Improving a Minibinder Against a Zinc-Binding Domain, One Step at a Time

The target is a reverse transcriptase zinc-binding domain-containing protein from the grass Brachypodium distachyon, and the sequence used here may be only one domain of it. The binder is a minibinder, a small helical protein of 87 residues. The structures, and every gain, loss or neutral effect reported below, are computational estimates, not measurements.

Target sequence: MDEDINHLMLGCVVSRQIWFSVLDRWEKREWVPGALSTMADWWPSLDAGGRKNRRNLNTAVTLVCWSIWKHRNAVVFDGATPSVSQVLRVISQEGDAWPRQRAS

Starting binder sequence: MTAMEAMFELRRALLEIAGDDADEALLVLLLSFMAMIEKGGVSEKEVENYIRNYILNMFRKKGRKISEKDLQKIAEKGVQFFKKMKQ

Structure prediction before any mutation:
């Protein structure tokens, strides 16, 4: 069960290209997951360098995972063609809509 | 209400109740809901129980307590998000 989600989020070629593009912008190419990475090992291993940075990282990881999930559903259920550029566009658009700060 | 709006409502509840742990909890719940949807056959009650157990365990590991009112709020928003993710 979790193996299917790990492949979707981290292991498949489309997802790894998405992570490469996102992580390259952060100058963290060394964080790009491999084909056999798991969320349980990969996500905690990322060294954000502090508590505020960790919260920001967790928000960004959540946004990317959410965007990958939505794209997969569009491909599987709505006949969309897989597209790294479409997912990156959605990430950029939704990132602007996401609360960047805590609710207070 | 969209799935994205439901996720933001869950995130807001988590921020108010779990503070610094909110975005970690949101990611864990999101990934768990994805796995449940892929598995299929998971009832809303099973989702609610999963959320309650995860949040209780998270608070216990931090030496913190959570009221039933706050736990119920998170569980309700989490089930709402799960339902929208399935649509």
């Amino acid at each position: 069960m979790d193996e299917d989600i790990n492949h979707l989020m981290l292991g498949c070629v489309v997802s790894r290209q998405i992570w490469f593009s996102v992580l390259d912008r952060w100058e963290k190419r060394e964080w790009v997951p491999g084909a056999l990475s798991t969320m349980a090992d990969w996500w905690p291993s990322l060294d954000a360098g502090g508590r505020k940075n960790r919260r920001n990282l967790n928000t960004a990881v959540t946004l990317v995972c959410w965007s990958i999930w939505k794209h997969r559903n569009a491909v599987v259920f709505d006949g969309a063609t897989p597209s790294v550029s479409q997912v990156l566009r959605v990430i950029s658009q939704e990132g602007d809509a996401w609360p960047r700060q805590r609710a207070s | 209400m969209t799935a994205m709006e439901a996720m933001f409502e869950l995130r807001r509840a988590l921020l108010e109740i779990a503070g610094d742990d909110a975005d970690e909890a949101l990611l864990v719940l999101l990934l768990s809901f994805m796995a449940m949807i892929e598995k299929g056959g998971v009832s809303e009650k099973e989702v609610e129980n999963y959320i309650r157990n995860y949040i209780l365990n998270m608070f216990r590991k931090k030496g913190r307590k959570i009221s039933e009112k706050d736990l119920q709020k998170i569980a309700e928003k989490g089930v709402q998000f799960f339902k929208k993710m399935k649509q």

The target site is mostly helical. Its greasy, aromatic part includes Trp43, Trp66, Trp69 and Trp98, with Met9, Met39, Val61 and Cys65 nearby. Around it lie positive residues, Arg51, Arg55, Arg72 and Arg102, and a few acids, such as Asp4 and Glu94. The starting binder lays helix 1, helix 2 and part of helix 4 over this surface. Leu27 and Leu30 of helix 2 sit among the tryptophans and Thr62, while Asp20 and Glu38 form salt bridges with arginines. Each step below tests mutations on the best design so far, called the baseline.

The first step combines Leu15 to Gln in helix 1, Asp23 to Leu in helix 2 and Met85 to Tyr in helix 4. The predicted effect is strongly negative, so the baseline stays. Binder Asp23 sits against target Asn58 and hydrogen-bonds to Thr59; Leu23 lies on Met39 and Trp43 instead, in a different overall pose. Leu15 has only a faint contact with Ala103, and Gln15 has none. Tyr85 still covers Trp66 and Trp69. Losing a polar partner at position 23 may contribute, but the three mutations are not separated.

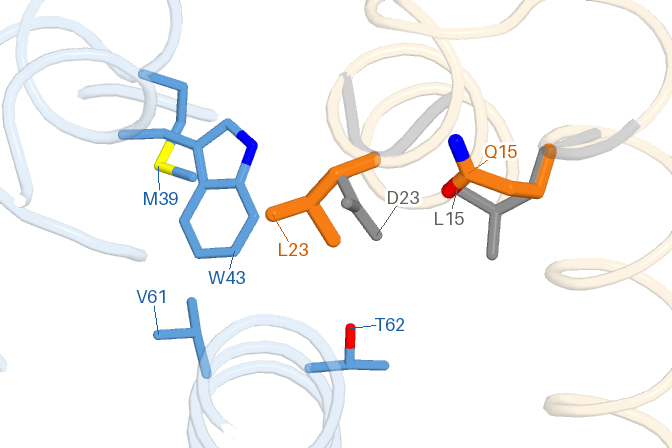
Asp23 to Leu and Leu15 to Gln near target Met39, Trp43, Val61 and Thr62, with the old side chains in gray, the new ones in orange, the target in blue, and the old binder laid onto the new pose. In every panel, a dashed line is a polar contact in that particular model; a bond that most other predictions lack is treated as absent in the text.

The next step pairs Gly19 to Pro, in a loop, with Leu31 to Phe in helix 2. The predicted effect is roughly neutral, and the baseline is kept. Leu31 touches Met39; the larger Phe31 also reaches Ile5, Asn6 and Met9. Pro19 makes only a slight contact with Arg55. Against these additions, binder Leu27 loses Cys65, and binder Arg11 comes near Arg102, which has the same charge. These changes may offset one another.

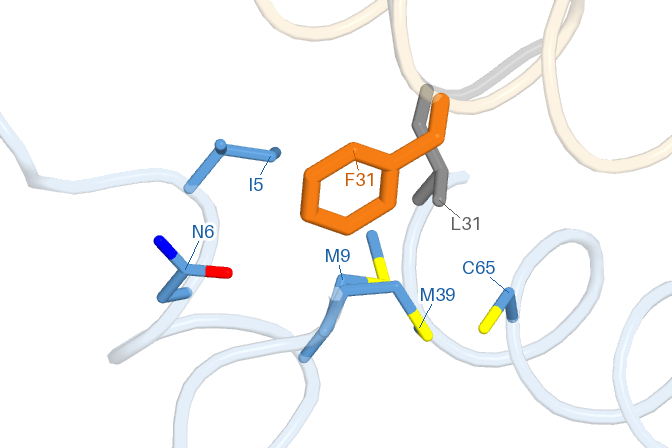
Leu31 to Phe beside target Ile5, Asn6, Met9, Met39 and Cys65.

Now two helix 2 leucines change together: Leu27 to Ile and Leu30 to Ala. The pair is predicted to destabilize the complex severely, and the baseline stands. Leu27 fills a space lined by Trp43, Val61, Thr62 and Cys65, and Leu30 rests on Trp66. The model of the variant is too uncertain to read new contacts from. Ala is much smaller than Leu, so lost greasy contact is a plausible factor.

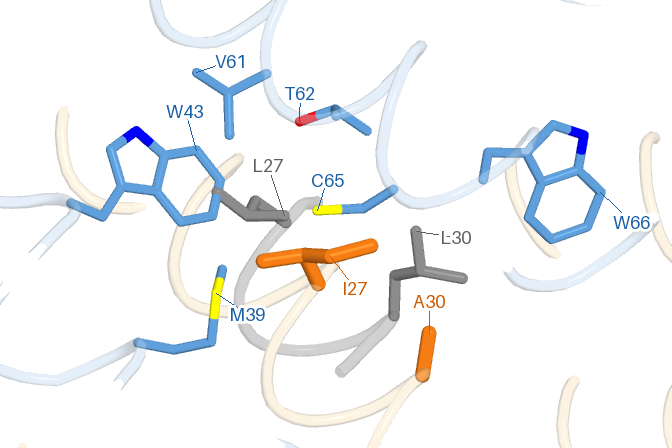
Leu27 to Ile and Leu30 to Ala near target Met39, Trp43, Val61, Thr62, Cys65 and Trp66.

Three mutations to Gln follow: Asp20, Glu24 and Leu30. Together they have a strongly negative predicted effect, and the baseline does not change. Asp20 forms salt bridges with Arg51 and Arg55, whereas Gln20 holds no lasting contact. Gln24 still lies on Trp43, as Glu24 does. Gln30 gives up Trp66 and hydrogen-bonds to the backbone of Thr62. A likely reason is that neutral Gln cannot replace the charge at 20, nor polar Gln the greasy contact at 30.

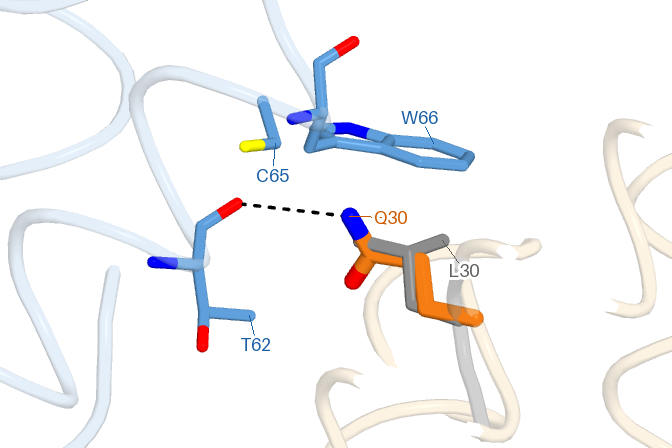
Leu30 to Gln beside target Thr62, Cys65 and Trp66.

Phe8 to Leu, in helix 1, is then tried with Met85 to Leu, in helix 4. This pair is predicted to destabilize the complex, so the baseline holds. Phe8 packs against Trp98, but Leu8 has no steady contact here. Leu85 keeps both Trp66 and Trp69, while Leu27 loses Cys65. The contacts point toward position 8, though the test does not isolate it.

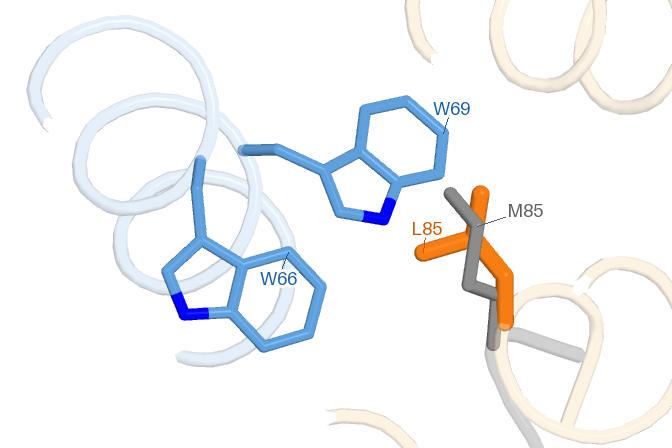
Met85 to Leu against target Trp66 and Trp69.

Phe8 to Leu returns, this time with Asp23 to Glu. The predicted effect is positive, and this design becomes the new baseline. Leu8 now rests on Trp98 and Pro99, so Leu at this position is not a fault in itself. Glu23 keeps the negative charge and the hydrogen bond to Thr59, although it loses contact with Asn58. Leu27 again gives up Cys65. The contacts do not clearly account for the gain.

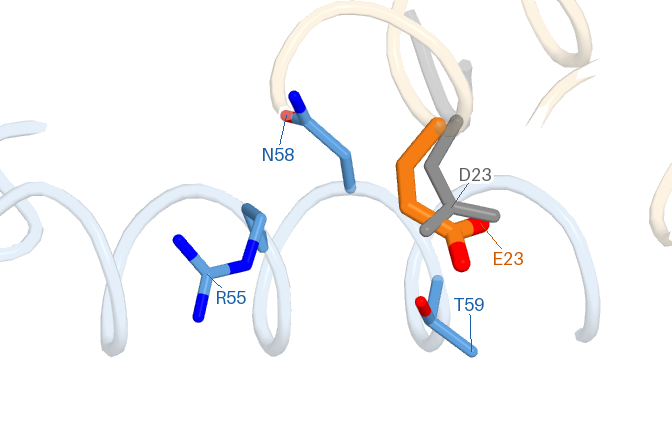
Asp23 to Glu near target Arg55, Asn58 and Thr59.

On this new baseline, Thr2 to Ser in the opening loop joins Ile37 to His in helix 2 and Gln80 to Met in helix 4. Together they are predicted to stabilize the complex, and the baseline moves forward with all three. His37 stays on Trp69, as Ile37 did; positions 2 and 80 touch nothing on the target before or after. Elsewhere, Leu15 gains Arg102, Leu30 gains Thr62, and Glu23 exchanges its Thr59 hydrogen bond for a salt bridge with Arg102. That pairing of opposite charges may help.

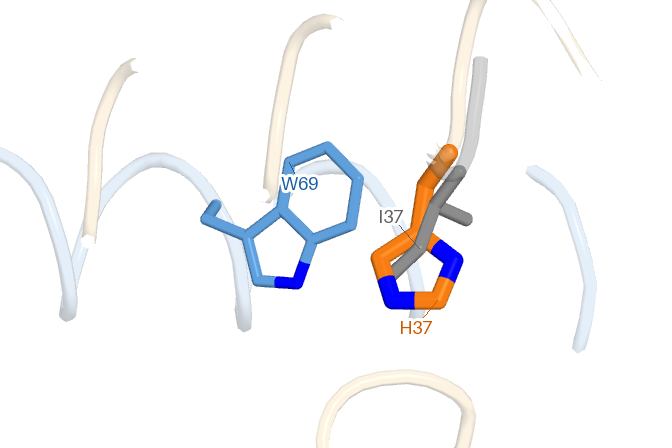
Ile37 to His against target Trp69.

The next step makes Arg11 to Ile and Glu23 to Asn. Its predicted effect is negative, leaving the baseline in place. Arg11 lies on Trp98 and Gln101, but Ile11 touches Pro99 instead. Glu23 contacts Arg55 and Arg102, with a salt bridge to the latter; Asn23 returns to a hydrogen bond with Thr59. Asn has no charge to offer Arg102, a probable part of the loss.

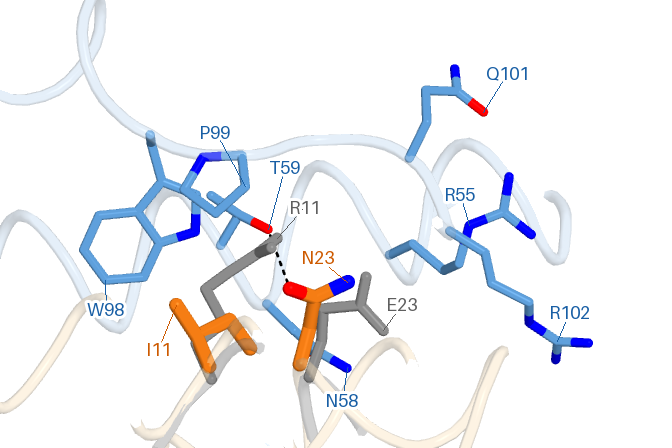
Glu23 to Asn and Arg11 to Ile near target Arg55, Asn58, Thr59, Trp98, Pro99, Gln101 and Arg102.

Glu23 to Leu and Glu38 to Asp come next, both in helix 2. The pair is predicted to destabilize the complex, and the baseline remains. Leu23 rests on Arg55 and Asn58 but loses the Arg102 salt bridge. Asp38 keeps its salt bridge with Arg72, yet gives up contact with Ile5 and Trp69; it also moves out of the way of like-charged Asp4. Asp is shorter than Glu, which may explain its reduced contact.

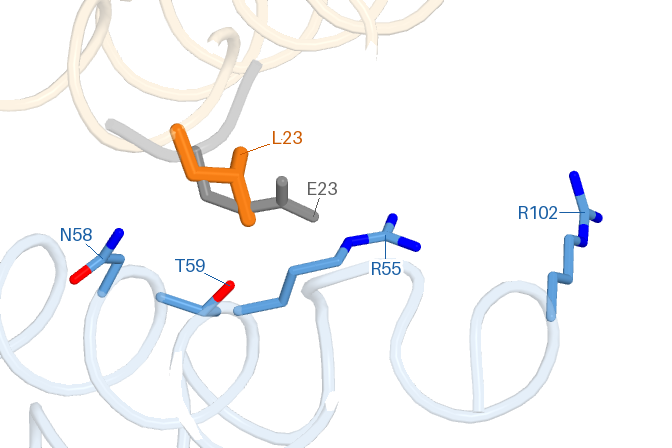
Glu23 to Leu near target Arg55, Asn58, Thr59 and Arg102.

A milder-looking pair is Ala22 to Ser with Glu24 to Gln. Even so, the predicted effect is negative, and the baseline is retained. Ser22 is as free of target contact as Ala22, and Gln24 stays on Trp43. The visible losses are at neighbors: Glu23 drops its contact with Arg55 and its salt bridge with Arg102, and Leu15 leaves Arg102. Why these mutations would cause that is not clear from the contacts.

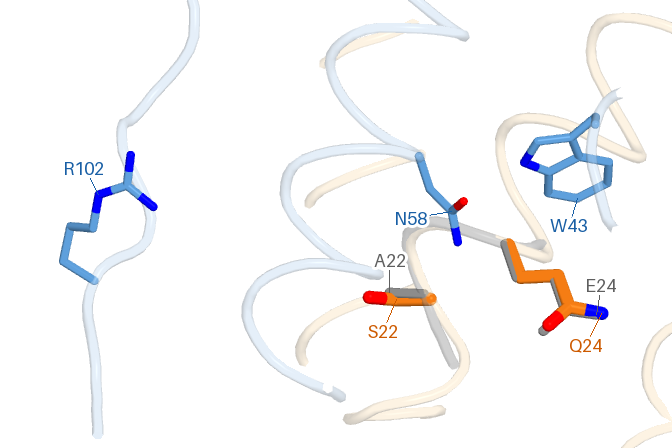
Glu24 to Gln and Ala22 to Ser near target Trp43, Asn58 and Arg102.

Arg11 to His and Leu31 to Val are tested together. They are predicted to destabilize the complex, so the baseline is unchanged. His11 loses Trp98 and keeps only a faint contact with Gln101. Val31 still touches Met39 but no longer Met1, and Met34 of the binder loses Cys65. Both new side chains are smaller, which fits the thinner contact.

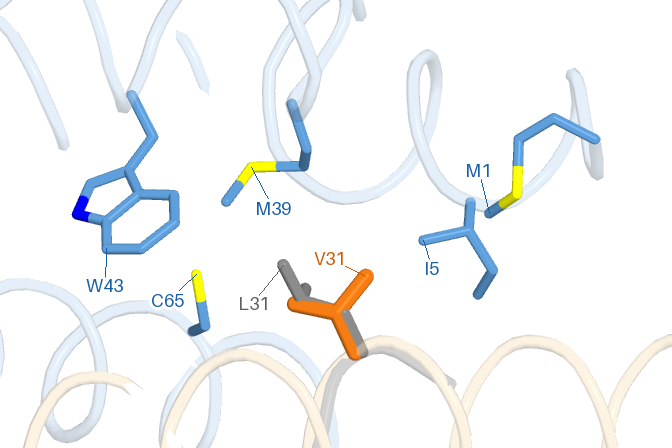
Leu31 to Val near target Met1, Ile5, Met39, Trp43 and Cys65.

Asp20 to Trp, in the loop before helix 2, is joined by Ala35 to Lys. The predicted effect is close to nil, and the baseline carries on. Trp20 gives up the salt bridges with Arg51 and Arg55 but spreads over both, and over Lys52. Lys35 lies on Ile5, where Ala35 made only weak contact. Glu23 gains a salt bridge with Arg55, while Leu15 loses Arg102. Broad aromatic contact may compensate for the missing charge at 20.

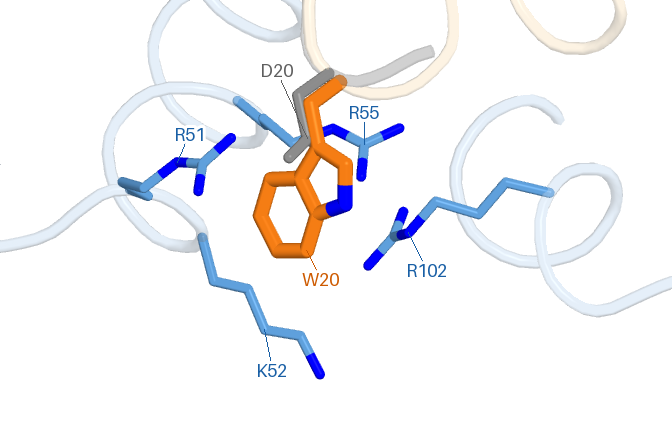
Asp20 to Trp beside target Arg51, Lys52, Arg55 and Arg102.

Glu23 to Asp and Leu27 to Pro follow in helix 2. The predicted effect is negative, and the baseline survives. Asp23 pairs with Arg55, and its backbone hydrogen-bonds to Asn58, but contact with Arg102 is gone. Pro27 keeps Trp43 and Thr62 while losing Val61. Proline generally disrupts helices, so it is a reasonable suspect, though not an isolated one.

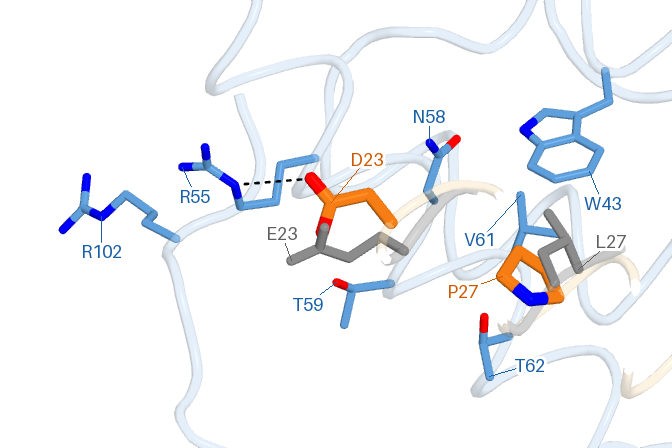
Glu23 to Asp and Leu27 to Pro near target Trp43, Arg55, Asn58, Thr59, Val61, Thr62 and Arg102.

Met7 to Tyr in helix 1 is next combined with Leu27 to Ile. This is predicted to destabilize the complex strongly, and the baseline stays. The pose shifts: Tyr7 leaves Trp66 and Trp98 for Thr62, and Ile27 keeps only Trp43. Met4 loses Glu94, while Leu8 and Arg11 both lose Trp98. The bulkier Tyr may fit poorly here, but either mutation could be responsible.

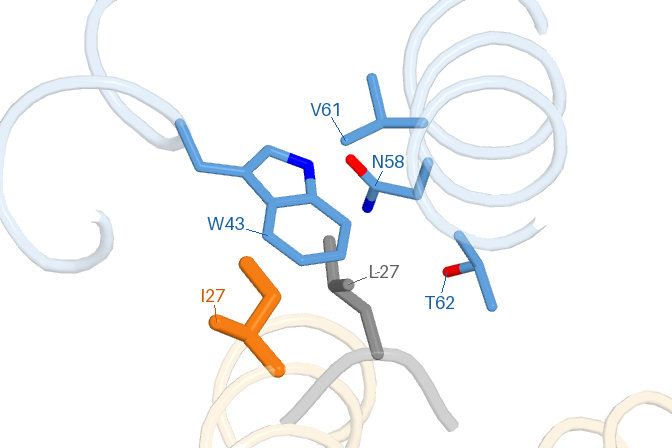
Leu27 to Ile near target Trp43, Asn58, Val61 and Thr62.

Another trio makes Arg11 to Thr, Glu23 to Leu and Phe81 to Ile, the last in helix 4. The predicted effect is strongly negative, and the baseline persists. In the baseline, Arg11 covers Trp98 and Gln101, Glu23 pairs with Arg102, and Phe81 rests on Trp66. The variant's placement is too doubtful for its contacts to be described. Loss of charge at 11 and 23 is one possible cause.

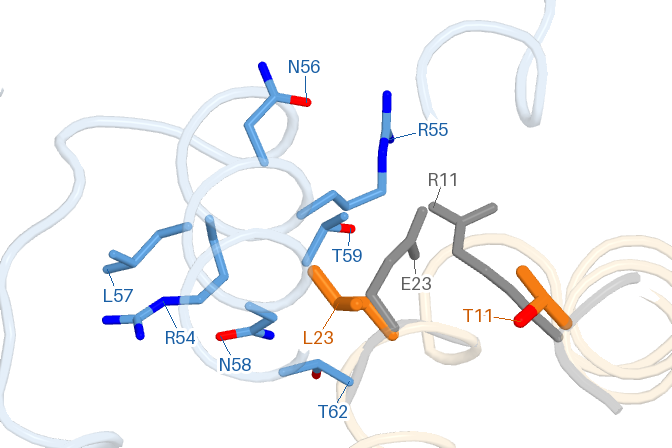
Glu23 to Leu and Arg11 to Thr near target Arg54, Arg55, Asn56, Leu57, Asn58, Thr59 and Thr62, with the variant laid onto the earlier design's pose.

Glu23 to Asp and Leu27 to Pro reappear, now with Ala22 to Gly. The trio is predicted to destabilize the complex, and the baseline is kept. Asp23 touches Arg55 and hydrogen-bonds to Asn58, without the Arg102 salt bridge. Pro27 retains only Trp43. Glu24 gains a salt bridge with Arg54, Met7 reaches Thr62 and Leu8 reaches Pro99, yet Leu15 loses Arg102 and Glu38 loses Ile5. Gly and Pro both tend to weaken helices, which may outweigh the new contacts.

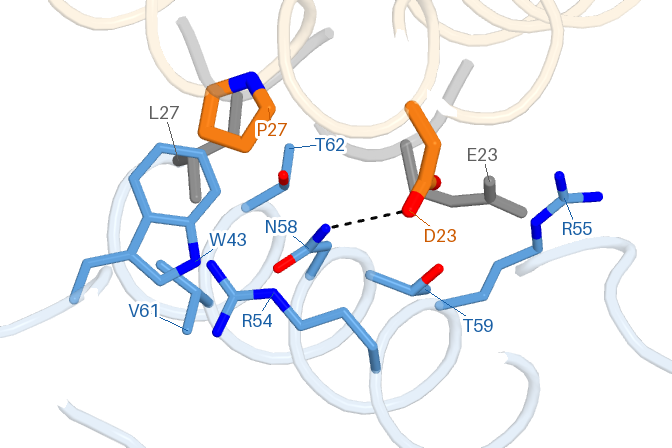
Glu23 to Asp and Leu27 to Pro near target Trp43, Arg54, Arg55, Asn58, Thr59, Val61 and Thr62.

The next trio is Arg11 to Met, Ala22 to Tyr and Leu30 to His. Its predicted effect is strongly negative, and the baseline is not replaced. Arg11 touches Trp98 and Gln101, Ala22 touches nothing, and Leu30 lies on Thr62 and Trp66. No trustworthy arrangement of the variant is available. His is more polar than Leu, perhaps a poor exchange beside Trp66.

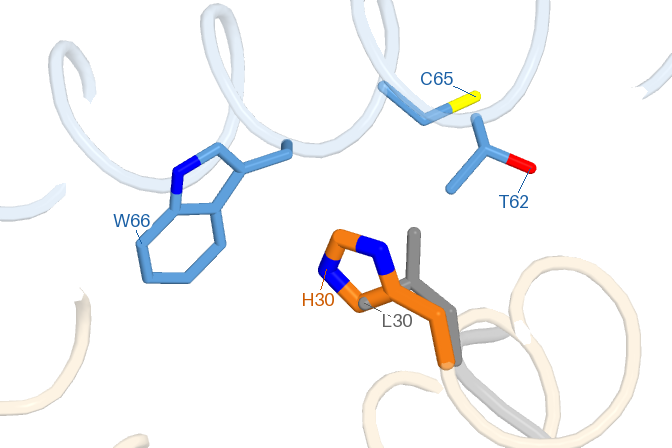
Leu30 to His near target Thr62, Cys65 and Trp66.

Ala3 to Gly and Leu15 to Lys, in helix 1, are tried with Glu24 to Leu in helix 2. Together they are predicted to destabilize the complex strongly, and the baseline holds. Gly3 keeps only a trace of contact with Trp66, and Leu24 remains on Trp43. Lys15 loses Arg102, and Glu23 loses its salt bridge there. Lys and Arg repel, which may explain the loss at 15.

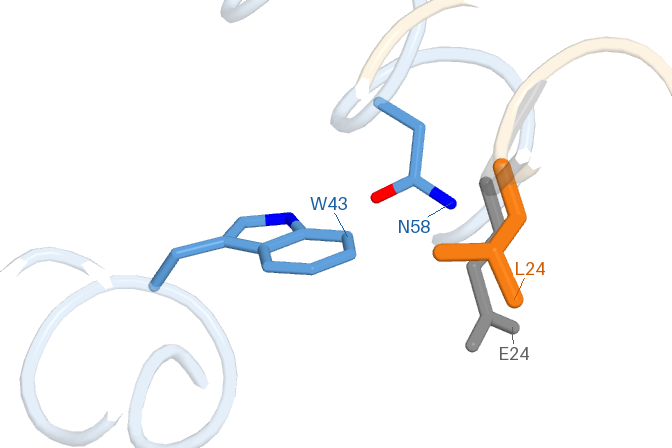
Glu24 to Leu near target Trp43 and Asn58.

Met7 to Phe, Arg11 to Leu and Leu27 to Ala form one more trio. The predicted effect is strongly negative, and the baseline stays as it was. Phe7 keeps Trp98 and gains Thr62 but loses Trp66. Leu11 has no steady contact, and Ala27 retains only Trp43. Glu24 and Val28 also leave Trp43, though Leu31 arrives there. The small Ala probably leaves space unfilled.

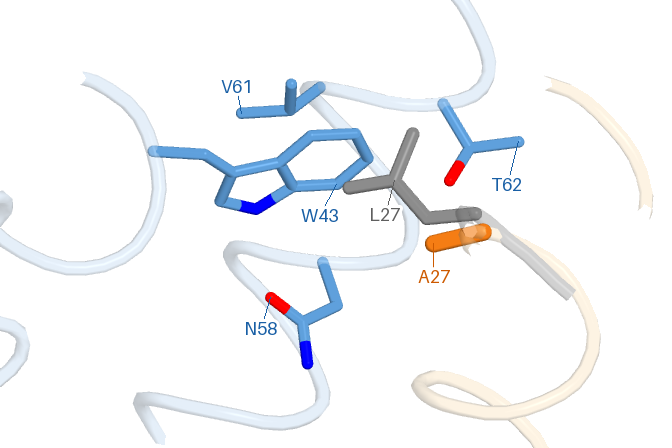
Leu27 to Ala near target Trp43, Asn58, Val61 and Thr62.

That was the last step. The best design overall is the baseline carrying Thr2 to Ser, Phe8 to Leu, Asp23 to Glu, Ile37 to His and Gln80 to Met. It is predicted to be far better than the start.

Final binder sequence: MSAMEAMLELRRALLEIAGDDAEEALLVLLLSFMAMHEKGGVSEKEVENYIRNYILNMFRKKGRKISEKDLQKIAEKGVMFFKKMKQ

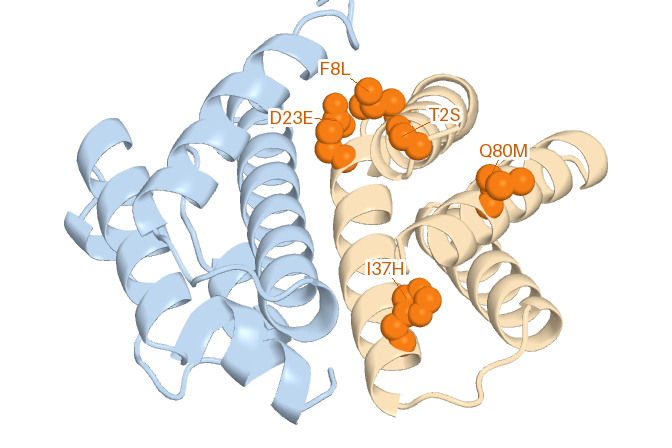
The whole final complex, with the target in pale blue, the binder in pale orange and the side chains that differ from the start as orange spheres.

What does this target want from a binder? The predictions favor a greasy core on helix 2. Leu27, against Trp43, Val61 and Thr62, does worse in every set that replaces it with Ile, Ala or Pro. Leu30, against Thr62 and Trp66, does much worse in sets with Ala, Gln or His. At position 31, Leu or Phe appears acceptable, while Val accompanies a loss. On helix 1, Met7 is favored over Tyr or Phe, and Leu8 serves well against Trp98.

Around that core, the predictions favor charge placed to meet the arginines. Glu is the preferred side chain at 23, facing Arg55 and Arg102; Asn, Leu and a return to Asp all appear in losing sets. Position 20 accepts Asp, or Trp spread over the arginines, but Gln does neither job. Glu38 is favored for reaching Arg72 while also covering Ile5 and Trp69. Arg11 is worth keeping on Trp98 and Gln101, since none of its five replacements appears in a gain. His37 suits Trp69 in the best design.

The things to avoid are polar or undersized side chains in the core, proline within helix 2, and positive charge at 15 beside Arg102. Some doubt remains, because every step combined mutations. Changes at 22, 24 and 85 also accompany losses, even though position 22 has no target contact in the baseline and 24 and 85 keep their main contacts, so the predictions favor leaving them alone without showing why.